Side-chain choices in a nanobody against the protease Prp

The site on Prp, the ribosomal processing cysteine protease of Bacillota, poses an awkward chemical problem. Its strands and adjoining loops mix acidic and basic side chains with small nonpolar patches, so a binder has to cover the greasy parts without leaving nearby charges cut off from water and unpaired.

The target sequence is: MLKVQLLRKHDEPDLADPGRVPVGILVGFKVLGHAGFAEHGQDIVCAGVSALAQGALLGLQDVLGDKVSFRKQPGYLEVELDVKDAGELAPRTVLRTLELGLLSIARAYSTYIDVAYQDID

The starting nanobody is: EVQLVESGGGLVQAGGSLRLSCAASGFTVNTYWMYWYRQAPGKQRVVVASITLKGHTWYSNSVKGRFTISRDNAKNTVYLQMNSLKPEDTAVYYCARDEINDGEESMHWGQGTQVTVSS

The predicted pose of the binder on its target:
């Protein structure tokens, strides 16, 4: 099973509607897994997630250069931005596109991928 | 070799403060997620705070607002500032770093430091 964590910073509550749940922005992500996949047919989920995640890293690096922190090892990719950079239109759009793509895969292949949020303070 | 050495524990009265230190070697503290866990007598070890590569922090609900995780990259050290301590904060506190082996996550642990909060 692939495990994805989306790192999320919530909006300030004082500026939001008091009855509304705060909307967060993504500041990074983690992808962990490949252990336990033995079937060639499961490669489609791994390939899709890998393409989205590595594409997001490349897009972020193209826009932000060395401001992108990441760690990459076999079966692991982690990418992080400062909050101010994550709020800019281009990086925000890259991470939102990744989020939507991963959620779409998770809806179709829920037994092969888990997508969760890690809220940061 | 990866090593984590905690210090700064001790006995303190309820309402008091302590600052724990975790001196790291064999890696740079800002290149991994760093964690503080605690283990109360007879309980499982649980995470109370973390700090990411970019310095994003997270706290468990039990310590949020009272504890602050930080790091000093020049000293390669992670800290846990614990304020408004309560008797239920009594535990052995462990510094930890994540470790990935073939897509499996585990932890490197320090030796732990005892914190005792008296009434």
């Amino acid at each position: 099973m692939l495990k994805v964590q989306l790192l999320r910073k919530h909006d300030e509550p004082d500026l939001a509607d008091p009855g509304r749940v705060p909307v967060g922005i993504l500041v990074g992500f983690k992808v962990l897994g490949h252990a336990g996949f033995a079937e060639h047919g499961q490669d489609i989920v791994c390939a899709g997630v890998s393409a989205l995640a590595q594409g997001a890293l490349l897009g972020l690096q193209d826009v932000l250069g060395d401001k992108v922190s990441f760690r990459k090892q076999p079966g692991y990719l982690e990418v992080e931005l400062d909050v101010k950079d994550a709020g800019e239109l281009a990086p925000r759009t890259v991470l939102r596109t990744l989020e939507l793509g991963l959620l779409s895969i998770a809806r179709a292949y829920s037994t092969y991928i888990d997508v969760a949020y890690q809220d940061i303070d | 070799e990866v090593q984590l050495v905690e210090s700064g524990g001790g006995l303190v009265q309820a309402g008091g403060s302590l600052r724990l230190s975790c001196a790291a070697s064999g890696f740079t503290v800002n290149t991994y997620w760093m964690y503080w866990y605690r283990q109360a007598p007879g309980k499982q070890r649980v995470v109370v705070a973390s700090i990411t590569l970019k310095g994003h922090t997270w706290y468990s609900n039990s310590v949020k607002g009272r504890f602050t995780i930080s790091r000093d990259n020049a000293k390669n050290t992670v800290y846990l500032q614990m304020n408004s301590l309560k008797p239920e904060d009594t535990a052995v506190y462990y510094c930890a770093r994540d470790e990935i082996n073939d897509g499996e996550e585990s932890m490197h642990w320090g030796q732990g430091t005892q914190v005792t909060v008296s009434s």

All structures and outcomes here are computed predictions, and none has been checked by experiment. Numbering runs sequentially along each chain, with no antibody scheme. Edits are always in the binder, and each mutant is built from and compared with the best design so far.

1. W58N + E104V. W58 in CDR2 rests against target Q118, while E104 in CDR3 only grazes target L32. Predicted affinity falls, and the start is retained. N58 hydrogen bonds to the backbone of target D119, V104 stays marginal, and binder Y59 stops packing against target D121. The new bond probably cannot repay the lost packing, though the two edits are not tested separately.

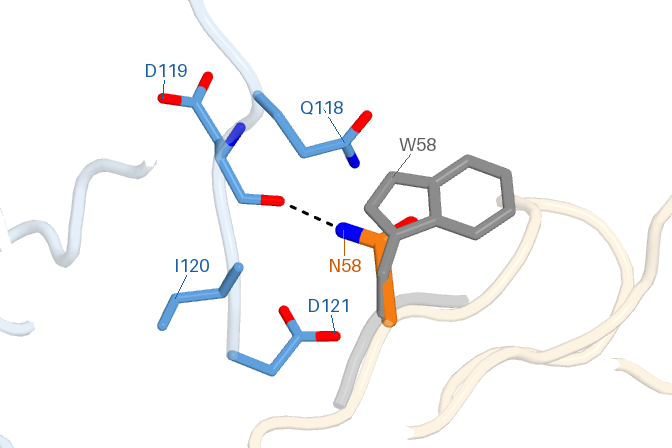
W58N, with the old side chain gray, the new one orange, and target Q118, D119, I120 and D121 blue. These views use one predicted model apiece and draw its polar contacts as dashes; some don't hold up in repeat predictions, and the text doesn't count them.

2. N30S + T31G + W33Q. In CDR1, N30 has no steady partner and T31 brushes target R71. W33 covers target L7, K30, E78 and Q118 and hydrogen bonds to E78 and E80. Predicted affinity falls sharply, and no reliable pose emerges. The likeliest cause is that glutamine cannot replace the broad indole ring.

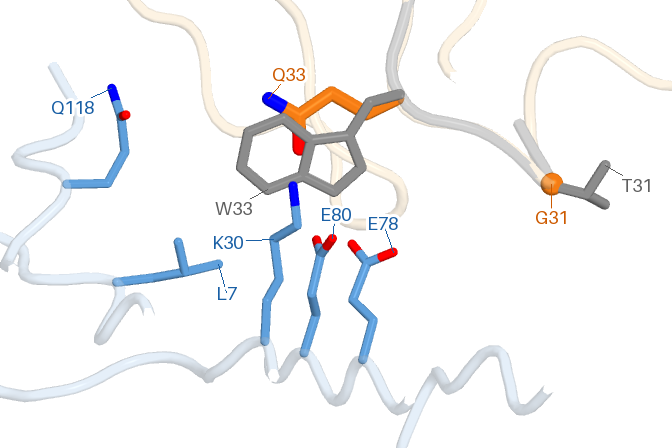
W33Q and T31G, overlaid on the earlier design's pose, with target L7, K30, E78, E80 and Q118.

3. K54S + I100V. K54 in CDR2 lies along target S69, E80, L81 and D82, hydrogen bonding to K67, S69 and E80. I100 in CDR3 contacts target L32 and Y76. The result is a large fall in predicted affinity, with no dependable placement. Both edits shorten a packed side chain, so either could be responsible.

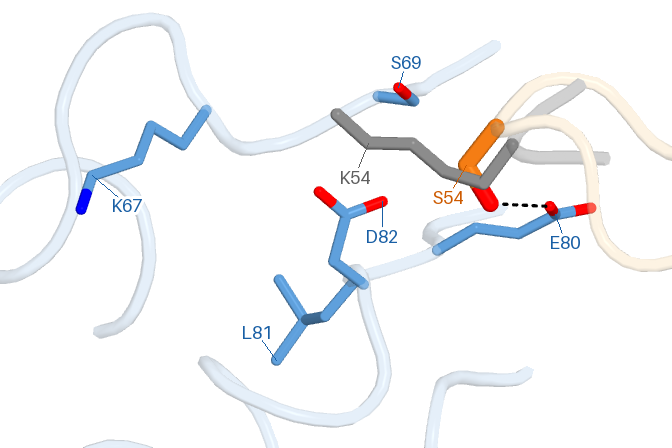
K54S with target K67, S69, E80, L81 and D82.

4. W33A + I100V. W33 spans the target strands around K30 and E78, and I100 meets target L32 and Y76. Predicted affinity falls steeply, leaving the pose uncertain. Removing a whole ring system probably costs more than removing one methyl group.

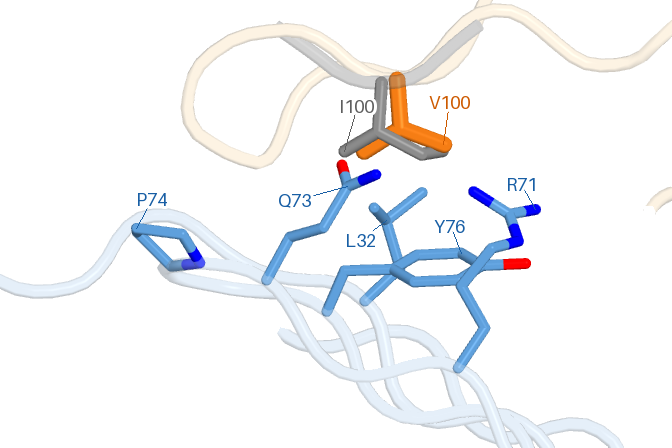
I100V with target L32, R71, Q73, P74 and Y76.

5. T31G + Y32H. T31 lightly touches target R71, and Y32 leans on the same arginine. Predicted affinity rises, and both edits carry forward. The G31 backbone and H32 each hydrogen bond to that arginine. Binder L53 gains packing with target R71, and I100 with target Q73, although K54 loses its bond to target S69 and K64 its salt bridge to target D121. A flexible backbone and a smaller ring may together offer the arginine better placed acceptors.

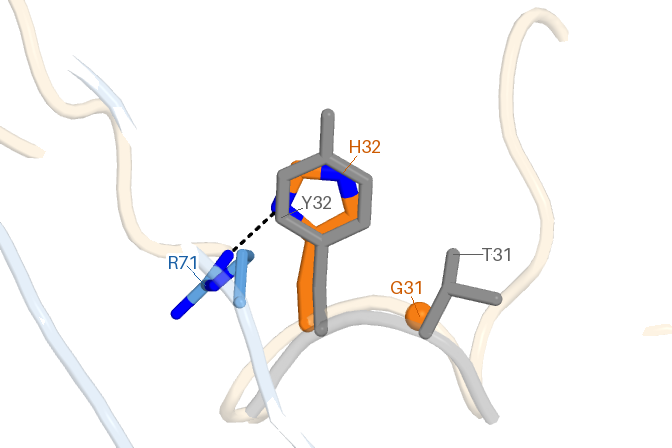
Y32H and T31G beside target R71.

6. H32E + W58T. H32 hydrogen bonds to target R71, and W58 sits against target Q118. Predicted affinity falls a long way. E32 forms a salt bridge with target R71 and T58 contacts target Q118 and I120, but binder W33 loses its hydrogen bonds to target E78 and E80. The new contacts may come at the price of unseating the tryptophan.

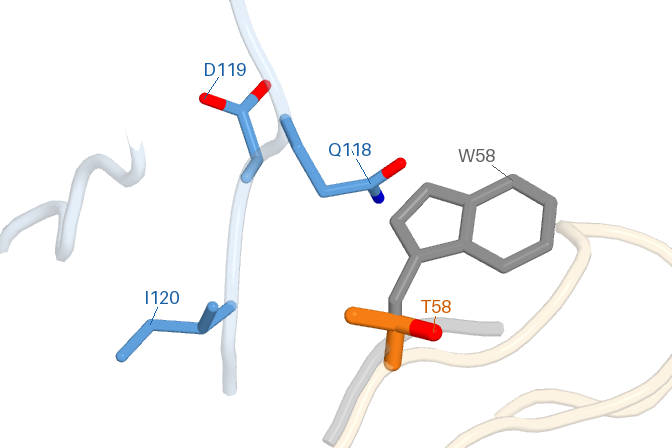
W58T with target Q118, D119 and I120.

7. G31W + D98E. Both old residues engage target R71, G31 through its backbone and D98 in CDR3 through a salt bridge. Predicted affinity falls. W31 keeps the backbone bond, while E98 pairs with target K30 instead, and binder G103 loses its backbone bond to target P74. The longer acid may shift CDR3, although the bulk of W31 could also contribute.

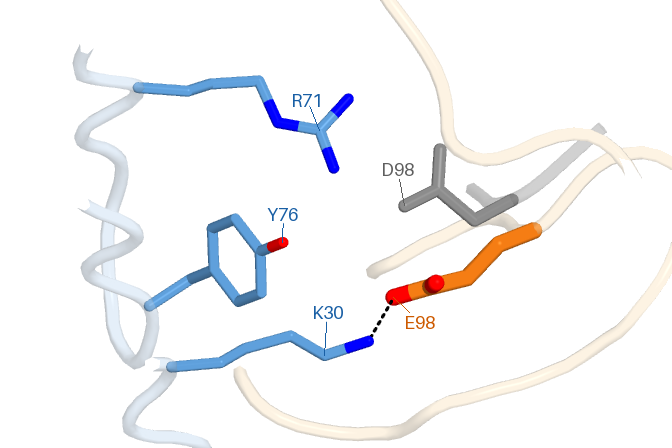
D98E with target K30, R71 and Y76.

8. H32W + T57H. H32 bonds to target R71, and T57 in CDR2 pairs backbone to backbone with target D121. Here predicted affinity falls sharply. H57 preserves that pairing. W32 packs against target R71, which loses its contacts with binder L53 and D98 as the aspartate switches to target K30. Crowding around the arginine seems the more likely problem.

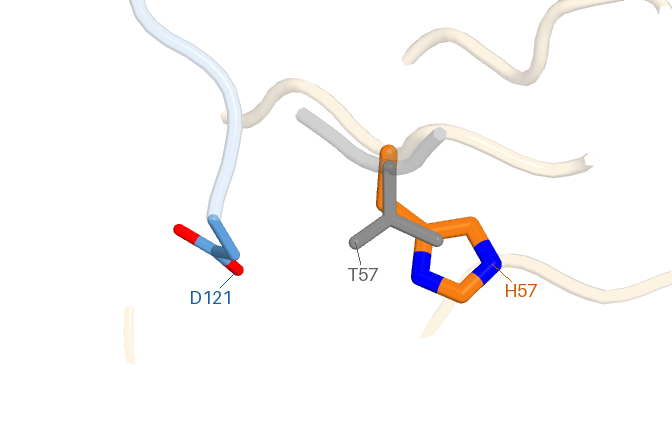
T57H beside target D121.

9. K54Y + G103H. K54 reaches from target K67 to a salt bridge with target D82, and G103 in CDR3 shares a backbone hydrogen bond with target P74. Predicted affinity falls heavily, and the binder cannot be placed with confidence. Tyrosine lacks lysine's charge and flexibility, and histidine may strain a loop shape that glycine allows. Either could explain the loss.

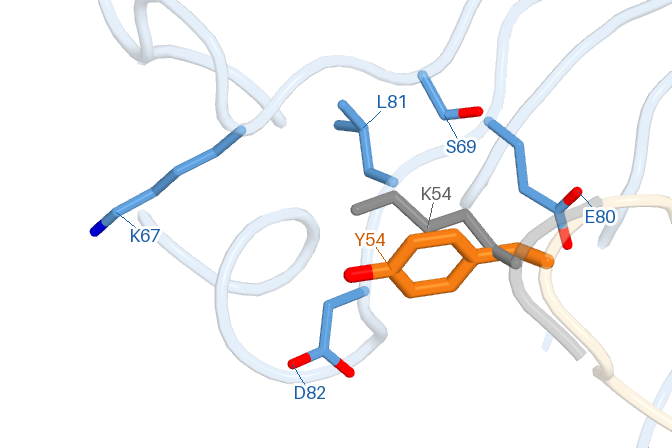
K54Y with target K67, S69, E80, L81 and D82.

10. H32Y + I100E. H32 engages target R71, while I100 nestles among target L32, Q73 and Y76. A steep fall in predicted affinity follows, without a trustworthy pose. Since the starting design accommodates tyrosine at 32, suspicion rests mainly on putting a carboxylate against a largely nonpolar patch.

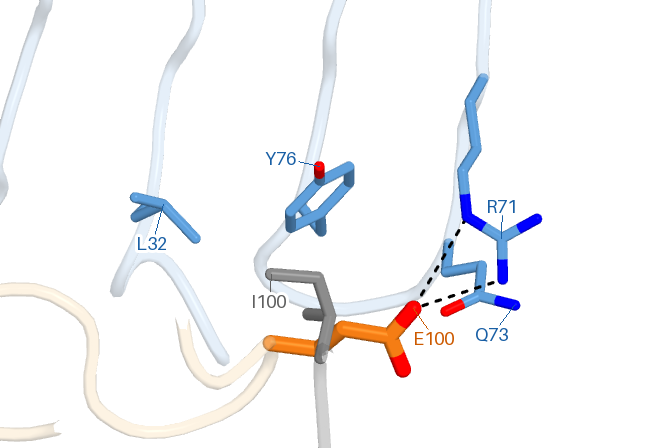
I100E with target L32, R71, Q73 and Y76.

11. W33A + W58F. W33 bridges target L7, K30, E78 and E80, and both tryptophans touch target Q118. Predicted affinity falls far, and no convincing complex appears. Phenylalanine is the milder substitution, and W33A also features in mutant 4, so the missing ring at 33 is the probable cause.

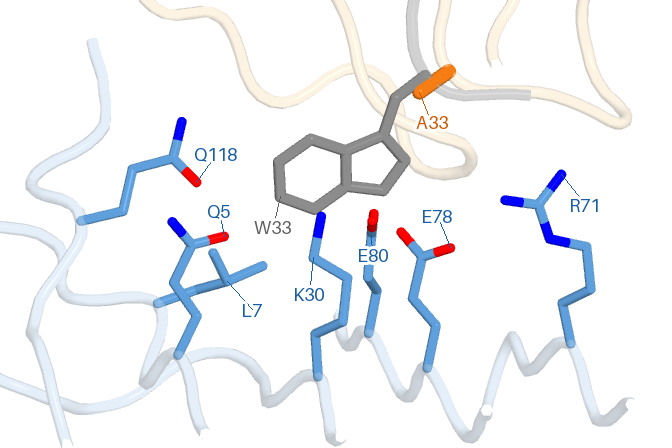
W33A with target Q5, L7, K30, R71, E78, E80 and Q118.

12. G55A + M107L. Neither G55 in CDR2 nor M107 in CDR3 makes lasting contact with the target. Predicted affinity rises, making this the best design so far. The new residues have no steady partners either. Elsewhere, binder H56 gains contact with target D82, and binder Y59 and K64 form bonds to target D121, while H32 loses its bond to target R71 and K54 its salt bridge to target D82. These exchanges do not clearly explain the gain, which may come from loop shape.

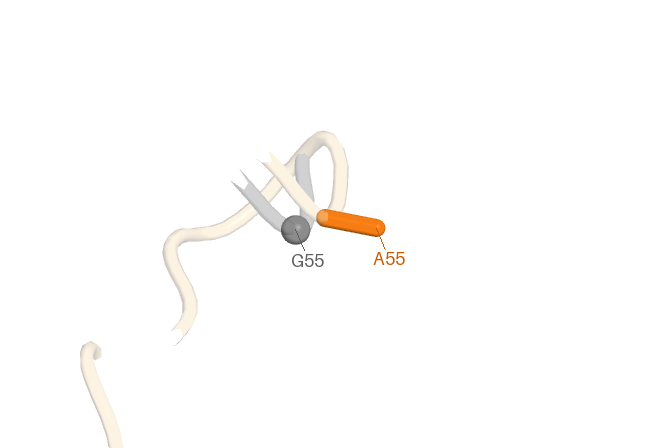
G55A, with no target residue near enough to draw.

13. T52L + D98L. T52 in CDR2 hydrogen bonds to target E80, and D98 pairs with target R71. Predicted affinity falls markedly, with no reliable pose to inspect. Leucine's side chain can make neither interaction, so the edits plausibly leave two target charges less well satisfied.

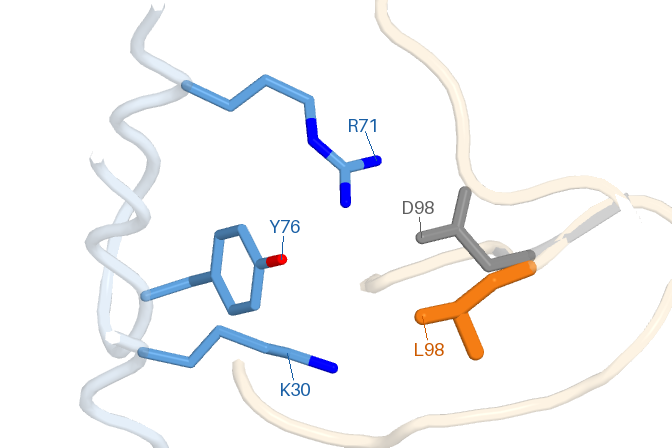
D98L, overlaid on the earlier design's pose, with target K30, R71 and Y76.

14. W33D + K54Q. W33 and K54 both grip the target stretch from E78 to D82. Predicted affinity falls sharply. The pose shifts, neither new residue finds a steady partner, and binder E105 loses its salt bridge to target K30. Adding an acid and removing a base probably suits this acidic stretch poorly, on top of the lost packing.

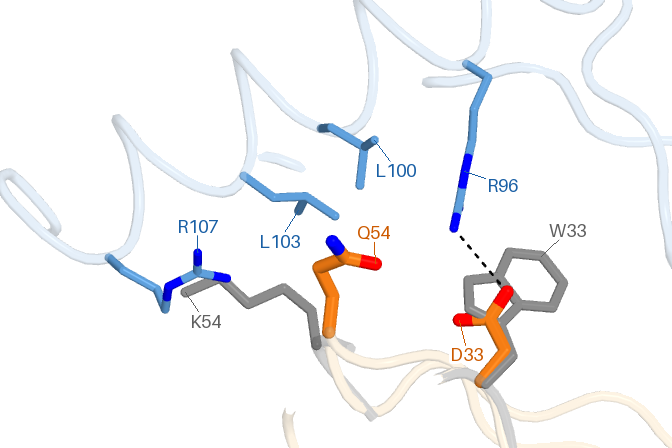
K54Q and W33D, with the earlier binder overlaid on the mutant's pose and target R96, L100, L103 and R107 drawn.

15. D98Q + I100D. D98 forms a salt bridge with target R71, and I100 lies against target Q73 and Y76. There is a large fall in predicted affinity, and the placement is uncertain. Moving the negative charge along CDR3 likely sacrifices both an ion pair and a nonpolar contact.

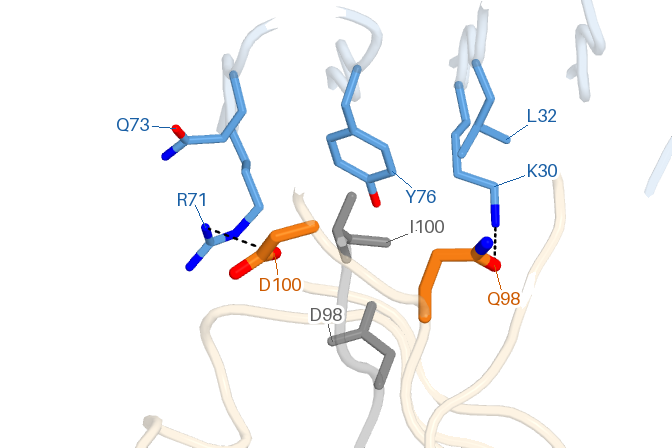
I100D and D98Q with target K30, L32, R71, Q73 and Y76.

16. G31T + W58I + S106T. At this stage G31 only skims target R71, W58 only skims target D119 and D121, and S106 in CDR3 has no steady contact. Predicted affinity rises, and all three edits are kept. I58 packs against target Q118 and I120, while T31 and T106 add no direct contact. Binder I100 regains packing with target L32 and a backbone bond to target Q73, though W33 loses touch with target Q118. A better fit for the compact, nonpolar isoleucine is a reasonable explanation, but no mutant isolates it.

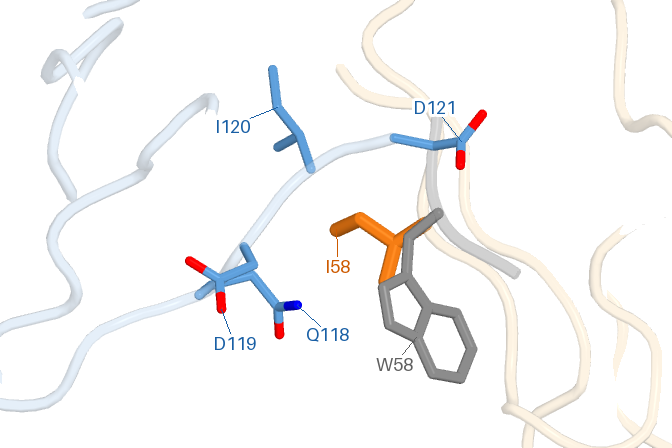
W58I with target Q118, D119, I120 and D121.

Mutant 16 is the best overall, with a confidently modelled interface and predicted affinity far above the start. Position 31 is back to threonine, so the net change is Y32H + G55A + W58I + S106T + M107L.

Its sequence is: EVQLVESGGGLVQAGGSLRLSCAASGFTVNTHWMYWYRQAPGKQRVVVASITLKAHTIYSNSVKGRFTISRDNAKNTVYLQMNSLKPEDTAVYYCARDEINDGEETLHWGQGTQVTVSS

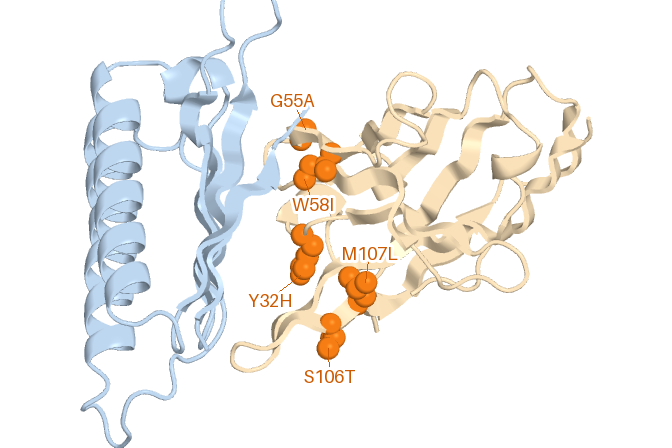
The final complex, with the target pale blue, the binder pale orange, and side chains that differ from the start as orange spheres.

Since every mutant combines edits, what this target wants at any one position is an inference. The predictions favor a tryptophan at binder position 33, covering target L7 and K30 while hydrogen bonding to target E78 and E80. In CDR2, they favor a small hydrogen bonding residue at 52 for target E80, followed by leucine at 53 and a long, flexible lysine at 54 along the target strands. Binder H56 and T57 add bonds to the target backbone, and isoleucine at 58 suits target Q118 and I120.

Around target R71, the favored arrangement has histidine at binder position 32 and the short acid D98. The rest of CDR3 supplies a nonpolar I100 for target L32 and Y76, a G103 backbone bond to target P74, and E105 for target K30. Alanine at binder position 55 and leucine at 107 are favored as a pair despite lacking steady contacts.

The predictions disfavor designs that replace binder W33 or K54, put an acid at 100, put glutamate or tryptophan at 32, or strip the polar groups from 52 and 98. They also argue against accepting a new salt bridge or hydrogen bond when established contacts are lost along with it.